# Reading the interface between a nanobody and a bacterial transporter

The target is a transporter from Pseudomonadota, or possibly one domain of it. The site is a methionine-rich patch of strands bordered by loops, and the binder is a 113-residue nanobody. All structures and binding effects here are computed, not measured, and may be mistaken.

Target sequence: MKKYVWAGLAALLISLSAQAKDVKVSDAWSRATAPGQDAGMLQAVITSKKDAKLVGASSKACASVELHSMVTEGGMMKMRQVEAIDLPAGEAVDLGAQGYHLMLIGLKKPLKEGKKVAVTLQLRQADGKMKKVKVSAKVRGMTDSKPQAKHEHMEQHKEMTQHEHMDMHEKMQH

Starting nanobody: QVQLQESGGGLVQPGGSLRLSCAASGTDVEYSYLGWYRQAPGKERELVASIYGKDHTYYAESVEGRFTISRDNVKNTLYLQMNSLKPEDTAMYYCRDQFSGSWGQGTQVTVSS

Backbone model:
Amino acid sequence: MKKYVWAGLAALLISLSAQAKDVKVSDAWSRATAPGQDAGMLQAVITSKKDAKLVGASSKACASVELHSMVTEGGMMKMRQVEAIDLPAGEAVDLGAQGYHLMLIGLKKPLKEGKKVAVTLQLRQADGKMKKVKVSAKVRGMTDSKPQAKHEHMEQHKEMTQHEHMDMHEKMQH
Amino acid sequence: QVQLQESGGGLVQPGGSLRLSCAASGTDVEYSYLGWYRQAPGKERELVASIYGKDHTYYAESVEGRFTISRDNVKNTLYLQMNSLKPEDTAMYYCRDQFSGSWGQGTQVTVSS
């Protein structure tokens, strides 16, 4: 009887570990920086089980991290610092596709291709609880481009989705 | 849609000057993270200078003190003033929106006697 009590406790710990994964971060990346360059950019996909806001970030690699949004005013995109980024429950928020990114200000060393940079995200959950999430972003080449057109809201515009799917199938067959 | 168009390249003698221009549309240069890159024959494209915010500028070591990045918010245009040009500065020069990754078409700078 006593030798099986620990198995029950181990199962409870597994359940707690599953609940601790309220926030998933994927596809975290940054661009390599040149020597002397003191600002970098980081993007990621963030999914929160509960309604939350990304309200800050920090990294040992830099002096500070700023949250930025690209907004459109008068037909022009503008980069503006924001206080928070909404993370609706269950929605994968691709920062880049949503017009957001993190600016790493005052880099202590260059970000080198093939390495990683660690960032800690600060989230405020809907109940007011603060949560810290550690992220390891892959550093890509300095001149790498992010594909921009893959998130063109195909789920919302079926006529565009149908046309683009047919074009993609023809390319794959050739 | 961010679109960038470079101009102002040309042939110049060593010690000469050129000013490159990058006309932007779809993005506001005052609130952007923009850079100048160059690619010499047989070499990889390299960052030369960048600017974001009020006065955050970067220069590659090879051009520091000779090149100046700037912008005109009224014309929505990025500039690269290049002074004391050397043959090693010969390259295709590109403007880039660092956030979106969009490139211009490039403008050729040739420094030759």

Numbering is sequential along each chain rather than by an antibody scheme. Residues belong to the binder unless called the target's.

At the start, CDR1 lies along target M77 to M79, held by backbone hydrogen bonds from G26, D28 and Y31. CDR2 covers target M103, I105 and the loop from A34 to Q37. In CDR3, F99 meets target M41, M70 and H101, while R96 hydrogen-bonds to the backbone of target M142 to D144. Each round alters the best design so far and is compared with it.

## Round 1: D55S and Q98G

Q: What happens when D55 in CDR2 becomes serine and Q98 in CDR3 becomes glycine?

A: The variant is predicted to bind worse, and its pose is uncertain. D55 had no steady contact, while Q98 made a backbone hydrogen bond to target R31. Glycine might loosen CDR3, but either change could be responsible.

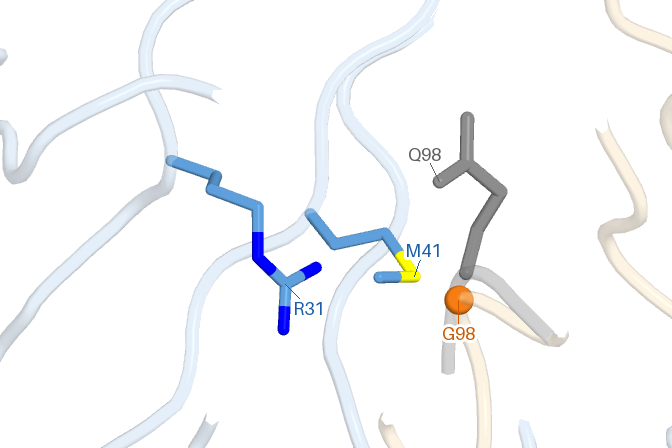
Q98G is overlaid on the earlier pose near target R31 and M41, with the old side chain gray, the new orange and target residues blue. Each close-up shows one of several predicted models, with close polar atoms joined by dashes; the description keeps to bonds found in a majority of the models.

## Round 2: Y33F and Y58M

Q: Can phenylalanine and methionine stand in for tyrosines in CDR1 and CDR2?

A: Predicted binding is about the same, so neither is kept. F33 lacks the hydroxyl and loses the hydrogen bonds to target Q37 and A39, but packs against target A39, M79 and M103. M58 gives up the bond to target P35 and rests on target Q37 and D38. The pose shifts, and a new bond from framework Y37 to target Q37 may compensate.

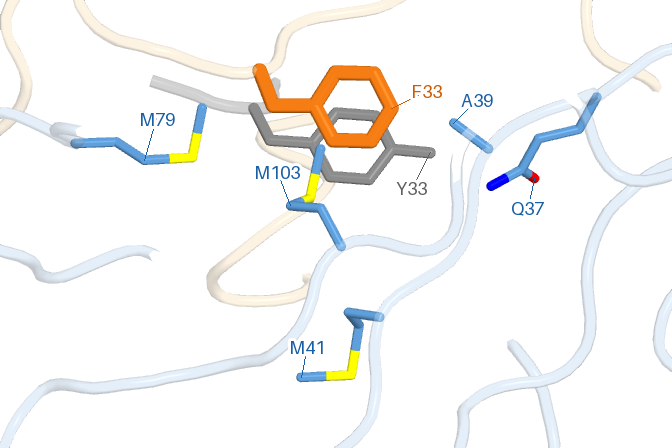
Y33F is shown with target Q37, A39, M79 and M103.

## Round 3: Y31S and Y33H

Q: How does CDR1 fare with serine and histidine in place of its tyrosines?

A: It comes out behind in the prediction, with no reliable pose. Y31 had covered target K78 and M79, and Y33 had reached target M103. Smaller polar side chains may cover these surfaces less well, though the two effects cannot be separated.

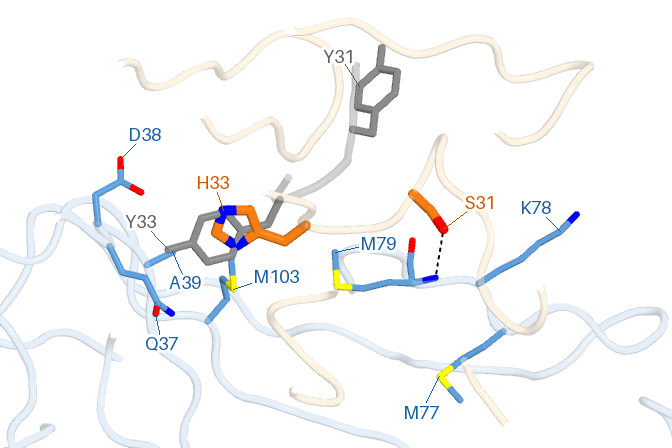
Y33H and Y31S are shown with target Q37, A39, K78, M79 and M103.

## Round 4: Y33K and F99H

Q: What follows from lysine at 33 and histidine at 99 in CDR3?

A: The nanobody is predicted to bind far more weakly, and cannot be placed with confidence. Y33 and F99 had packed against target M103 and M41, respectively. Two more polar residues may be a poor match for these methionines.

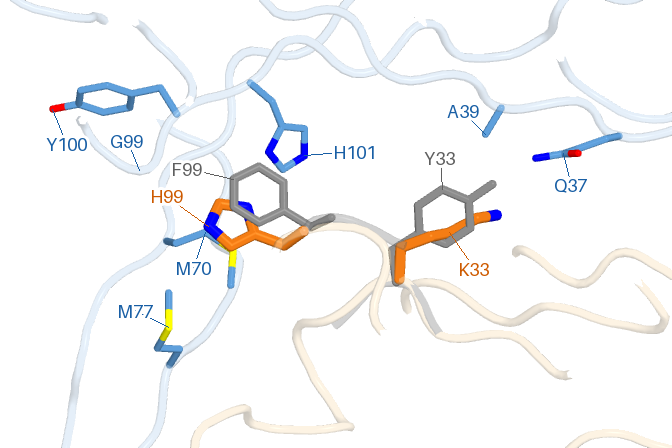
F99H and Y33K are overlaid on the earlier pose near target Q37, A39, M70 and H101.

## Round 5: Y31I and Y58L

Q: How do aliphatic side chains compare with the tyrosines at 31 and 58?

A: This pair comes out behind in the prediction, without a trustworthy pose. Y31 had lain on target K78 and M79, and Y58 across target A34, G36 and Q37. Leucine cannot make Y58's hydroxyl bond to target P35, but losing that bond was tolerated in round 2, so the cause is unclear.

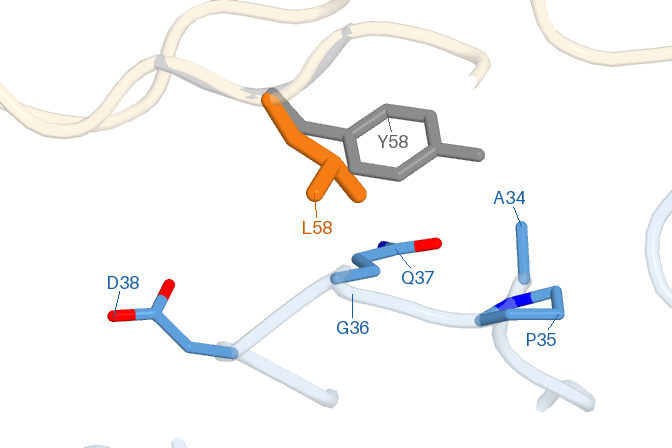
Y58L is overlaid on the earlier pose beside target A34 to D38.

## Round 6: Y31T

Q: What does threonine alone do at 31?

A: The prediction is essentially unchanged, and the starting design stays. T31 still packs against target M79 and hydrogen-bonds to its backbone, so a ring seems optional here. It no longer covers target K78, and D28 loses its salt bridge to that lysine.

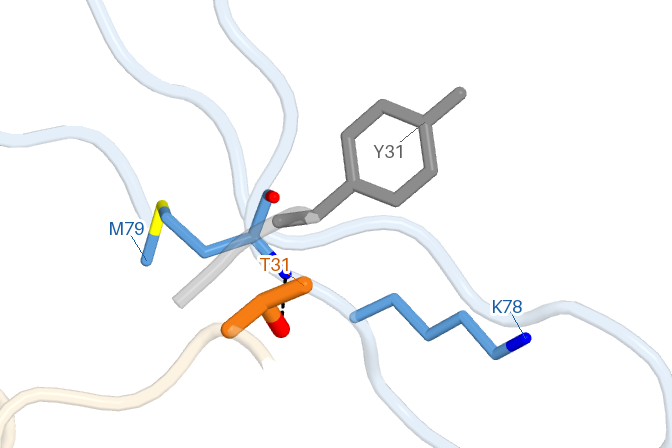
Y31T is shown with target K78 and M79.

## Round 7: F99I

Q: What if the ring at 99 becomes isoleucine?

A: The design is predicted to bind far more tightly and becomes the best design so far. I99 keeps contact with target M41 and H101 and trades target M70 for M79. A compact, branched hydrophobic group probably fits among these flexible methionines better than a flat ring.

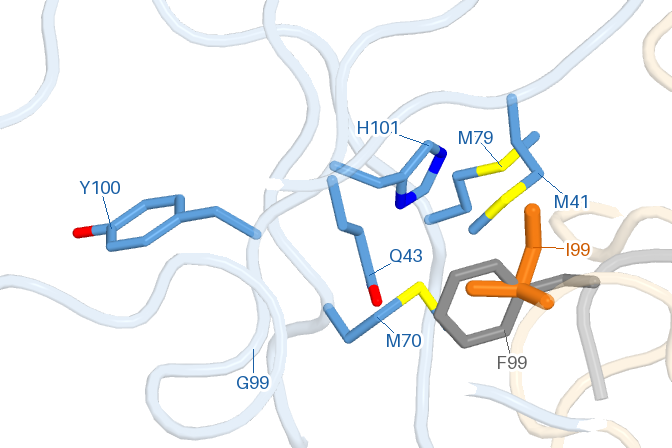
F99I is shown with target M41, M70, M79 and H101.

## Round 8: Y33S

Q: With I99 in place, how does serine do at 33?

A: It falls far behind in the prediction. Y33 hydrogen-bonded to target Q37 and the A39 backbone and packed against target A39 and M103, whereas S33 only grazes target M79. Serine has a hydroxyl too, but apparently lacks the reach.

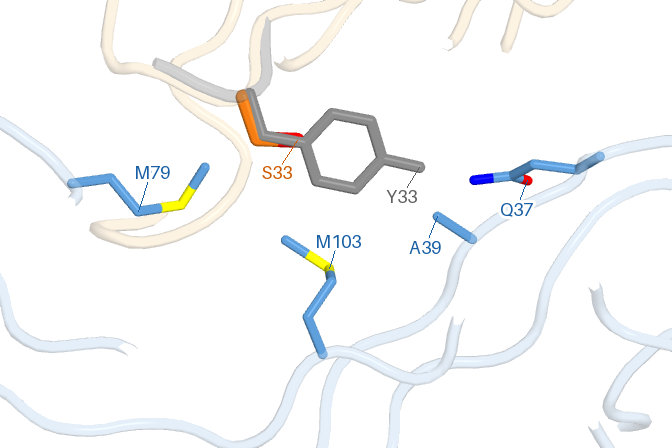
Y33S is shown with target Q37, A39, M79 and M103.

## Round 9: T27D and I99W

Q: What comes of aspartate at 27 in CDR1 and tryptophan at 99?

A: The pair is predicted to bind much worse. Like T27, D27 only brushes target M76 and M77. W99 leaves target M79 for Q43 and M70, the pose shifts, and Y33 loses its bond to target Q37. The bulky ring may displace the nanobody, though the new charge could also contribute.

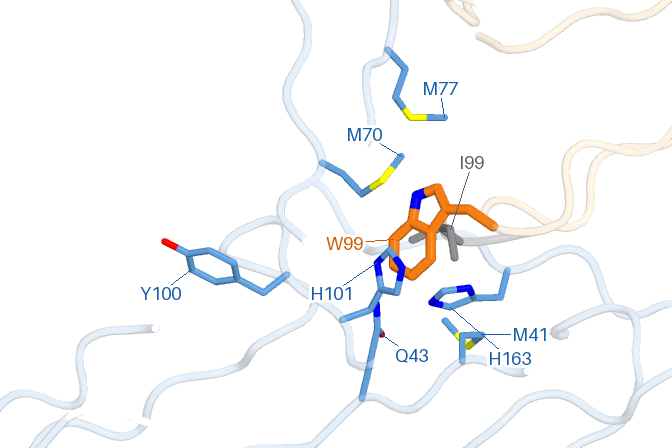
I99W is shown with target M41, Q43, M70 and H101.

## Round 10: T27F

Q: How does a large hydrophobic side chain do at 27?

A: It is predicted to bind more weakly. F27 makes only glancing contact with target M70, M76 and M77, while Y31 loses its packing on target K78 and its backbone bond to target M79. The ring seems to disturb CDR1 for little in return.

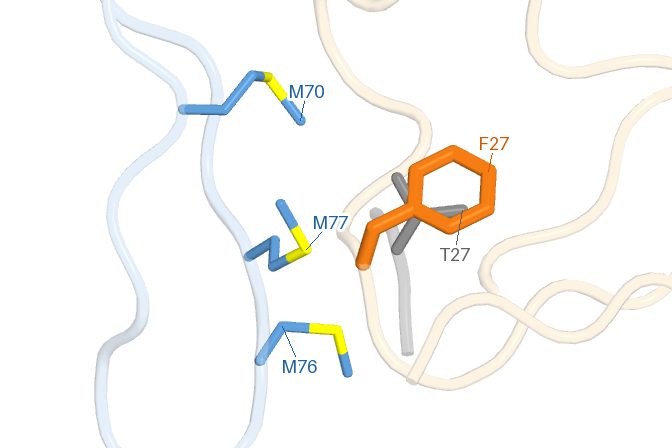
T27F is shown with target M70, M76 and M77.

## Round 11: Y33I

Q: What does isoleucine do at 33?

A: The variant comes out far behind in the prediction, and its placement is uncertain. Isoleucine cannot make tyrosine's side-chain hydrogen bonds and may be too short to span target A39 and M103. Being hydrophobic does not seem sufficient here.

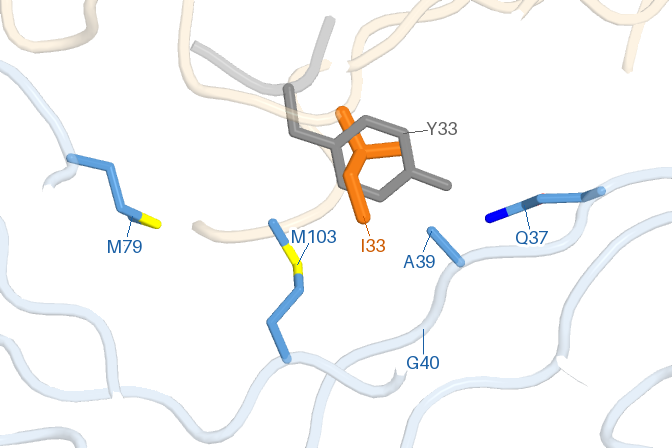
Y33I is shown with target Q37, A39, M79 and M103.

## Round 12: T27V and Q98E

Q: What happens with two similarly sized replacements, valine at 27 and glutamate at 98?

A: Together they are predicted to bind better, and both are carried forward. V27 only skims target M70, M76 and M77, and E98 keeps the backbone bond to target R31. Its negative charge might ease the repulsion between R96 and target R31, but no salt bridge appears, and the contacts do not explain the gain.

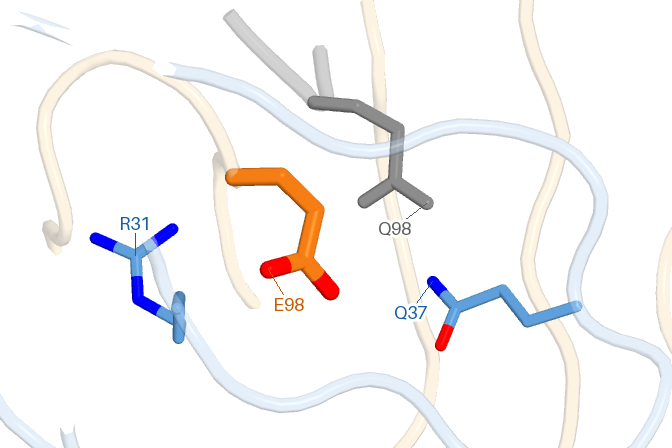
Q98E is shown with target R31 and Q37.

## Round 13: Y33K and S102D

Q: How does lysine at 33 fare when paired with aspartate at 102 in CDR3?

A: The prediction is about level, and neither change is kept. The pose shifts, and K33 loses tyrosine's hydrogen bonds but still packs against target M103, perhaps through its long carbon chain. Position 102 has no steady contact before or after. Round 4's setback may therefore owe more to H99, although the surrounding sequence differs.

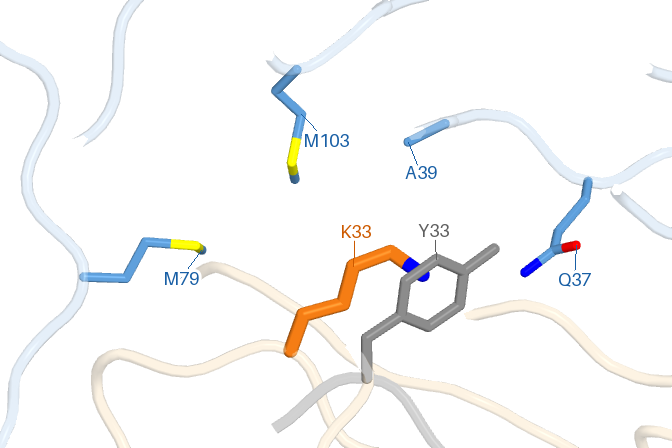
Y33K is shown with target Q37, A39, M79 and M103.

## Round 14: D28W and I99T

Q: What results from tryptophan at 28 in CDR1 and threonine at 99?

A: The design is predicted to bind much more weakly. W28 keeps the backbone bond to target M77 and packs against target M76 and K78, but cannot form the salt bridge. As the pose shifts, the smaller, more polar T99 leaves target M79 and H101 for M41 and M70. Either loss could matter.

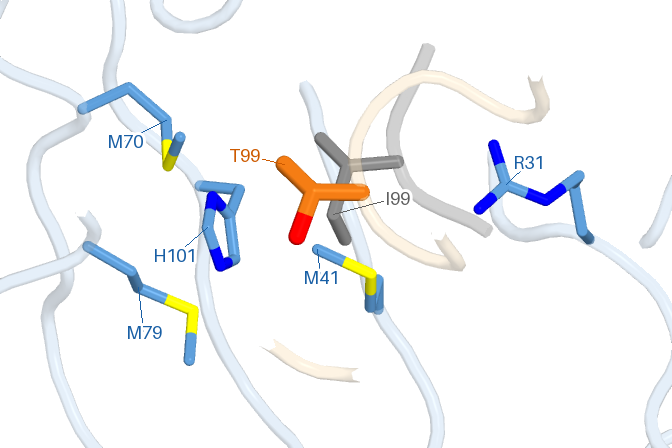
I99T is shown with target M41, M70, M79 and H101.

## Round 15: T57I and S100G

Q: What about isoleucine at 57 in CDR2 and glycine at 100 in CDR3?

A: The pair comes out ahead in the prediction and is kept. Neither position holds a steady contact before or after, so the effect is probably indirect. In the shifted pose, Y52 leaves target D38 and A39 for H68 and M79, and I99 packs against target M41 again.

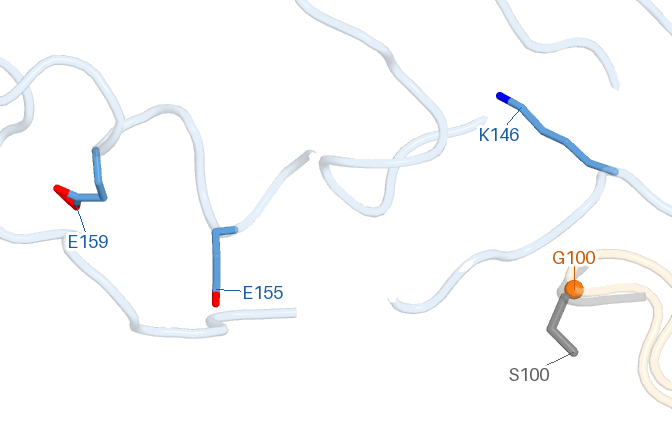
S100G is shown with target K146, E155 and E159.

## Round 16: V27T

Q: What happens when 27 returns to threonine?

A: Predicted binding hardly changes, and valine stays. T27 packs against target M70 as the pose shifts. G26 and D28 lose their backbone bonds to target M77, and D28 moves its salt bridge from target K78 to R80. The tie suggests that Q98E supplied round 12's gain, though the sequence has changed since then.

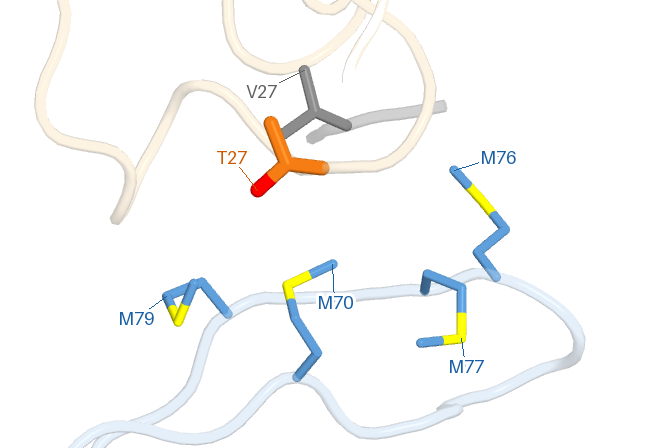
V27T is shown with target M70, M76, M77 and M79.

## What this target wants

The best design overall comes from round 15 and carries T27V, T57I, Q98E, F99I and S100G. It is predicted to bind far better than the start, with a confidently modelled interface.

Final nanobody: QVQLQESGGGLVQPGGSLRLSCAASGVDVEYSYLGWYRQAPGKERELVASIYGKDHIYYAESVEGRFTISRDNVKNTLYLQMNSLKPEDTAMYYCRDEIGGSWGQGTQVTVSS

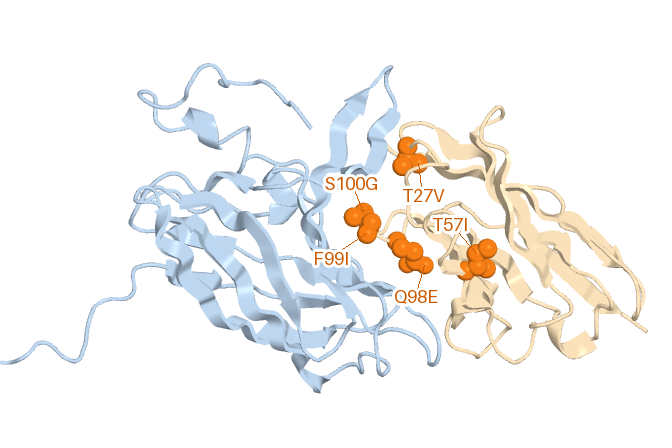
The final complex shows the target in pale blue, the binder in pale orange and side chains that differ from the start as orange spheres.

Most clearly, the predictions favor a medium-sized, branched hydrophobic residue at 99, against target M41, M79 and H101. At 33 they favor a side chain long enough to reach target M103, with tyrosine adding hydrogen bonds to target Q37 and A39. They also favor E98 beside target R31, valine or threonine at 27, and I57 paired with G100.

The final model also rests on CDR1's backbone bonds to target M77 and M79, and on D28's salt bridge to target K78. Y52 and Y58 cover target M103, I105 and the A34 to Q37 loop, while R96 holds the backbone of target M142 to D144. Y52 and R96 were never varied, so their ideal side chains are unknown.

The predictions disfavor serine or isoleucine at 33 and phenylalanine at 27. Bulky or polar residues at 99 also look risky, although tryptophan, histidine and threonine were each tried only alongside another change.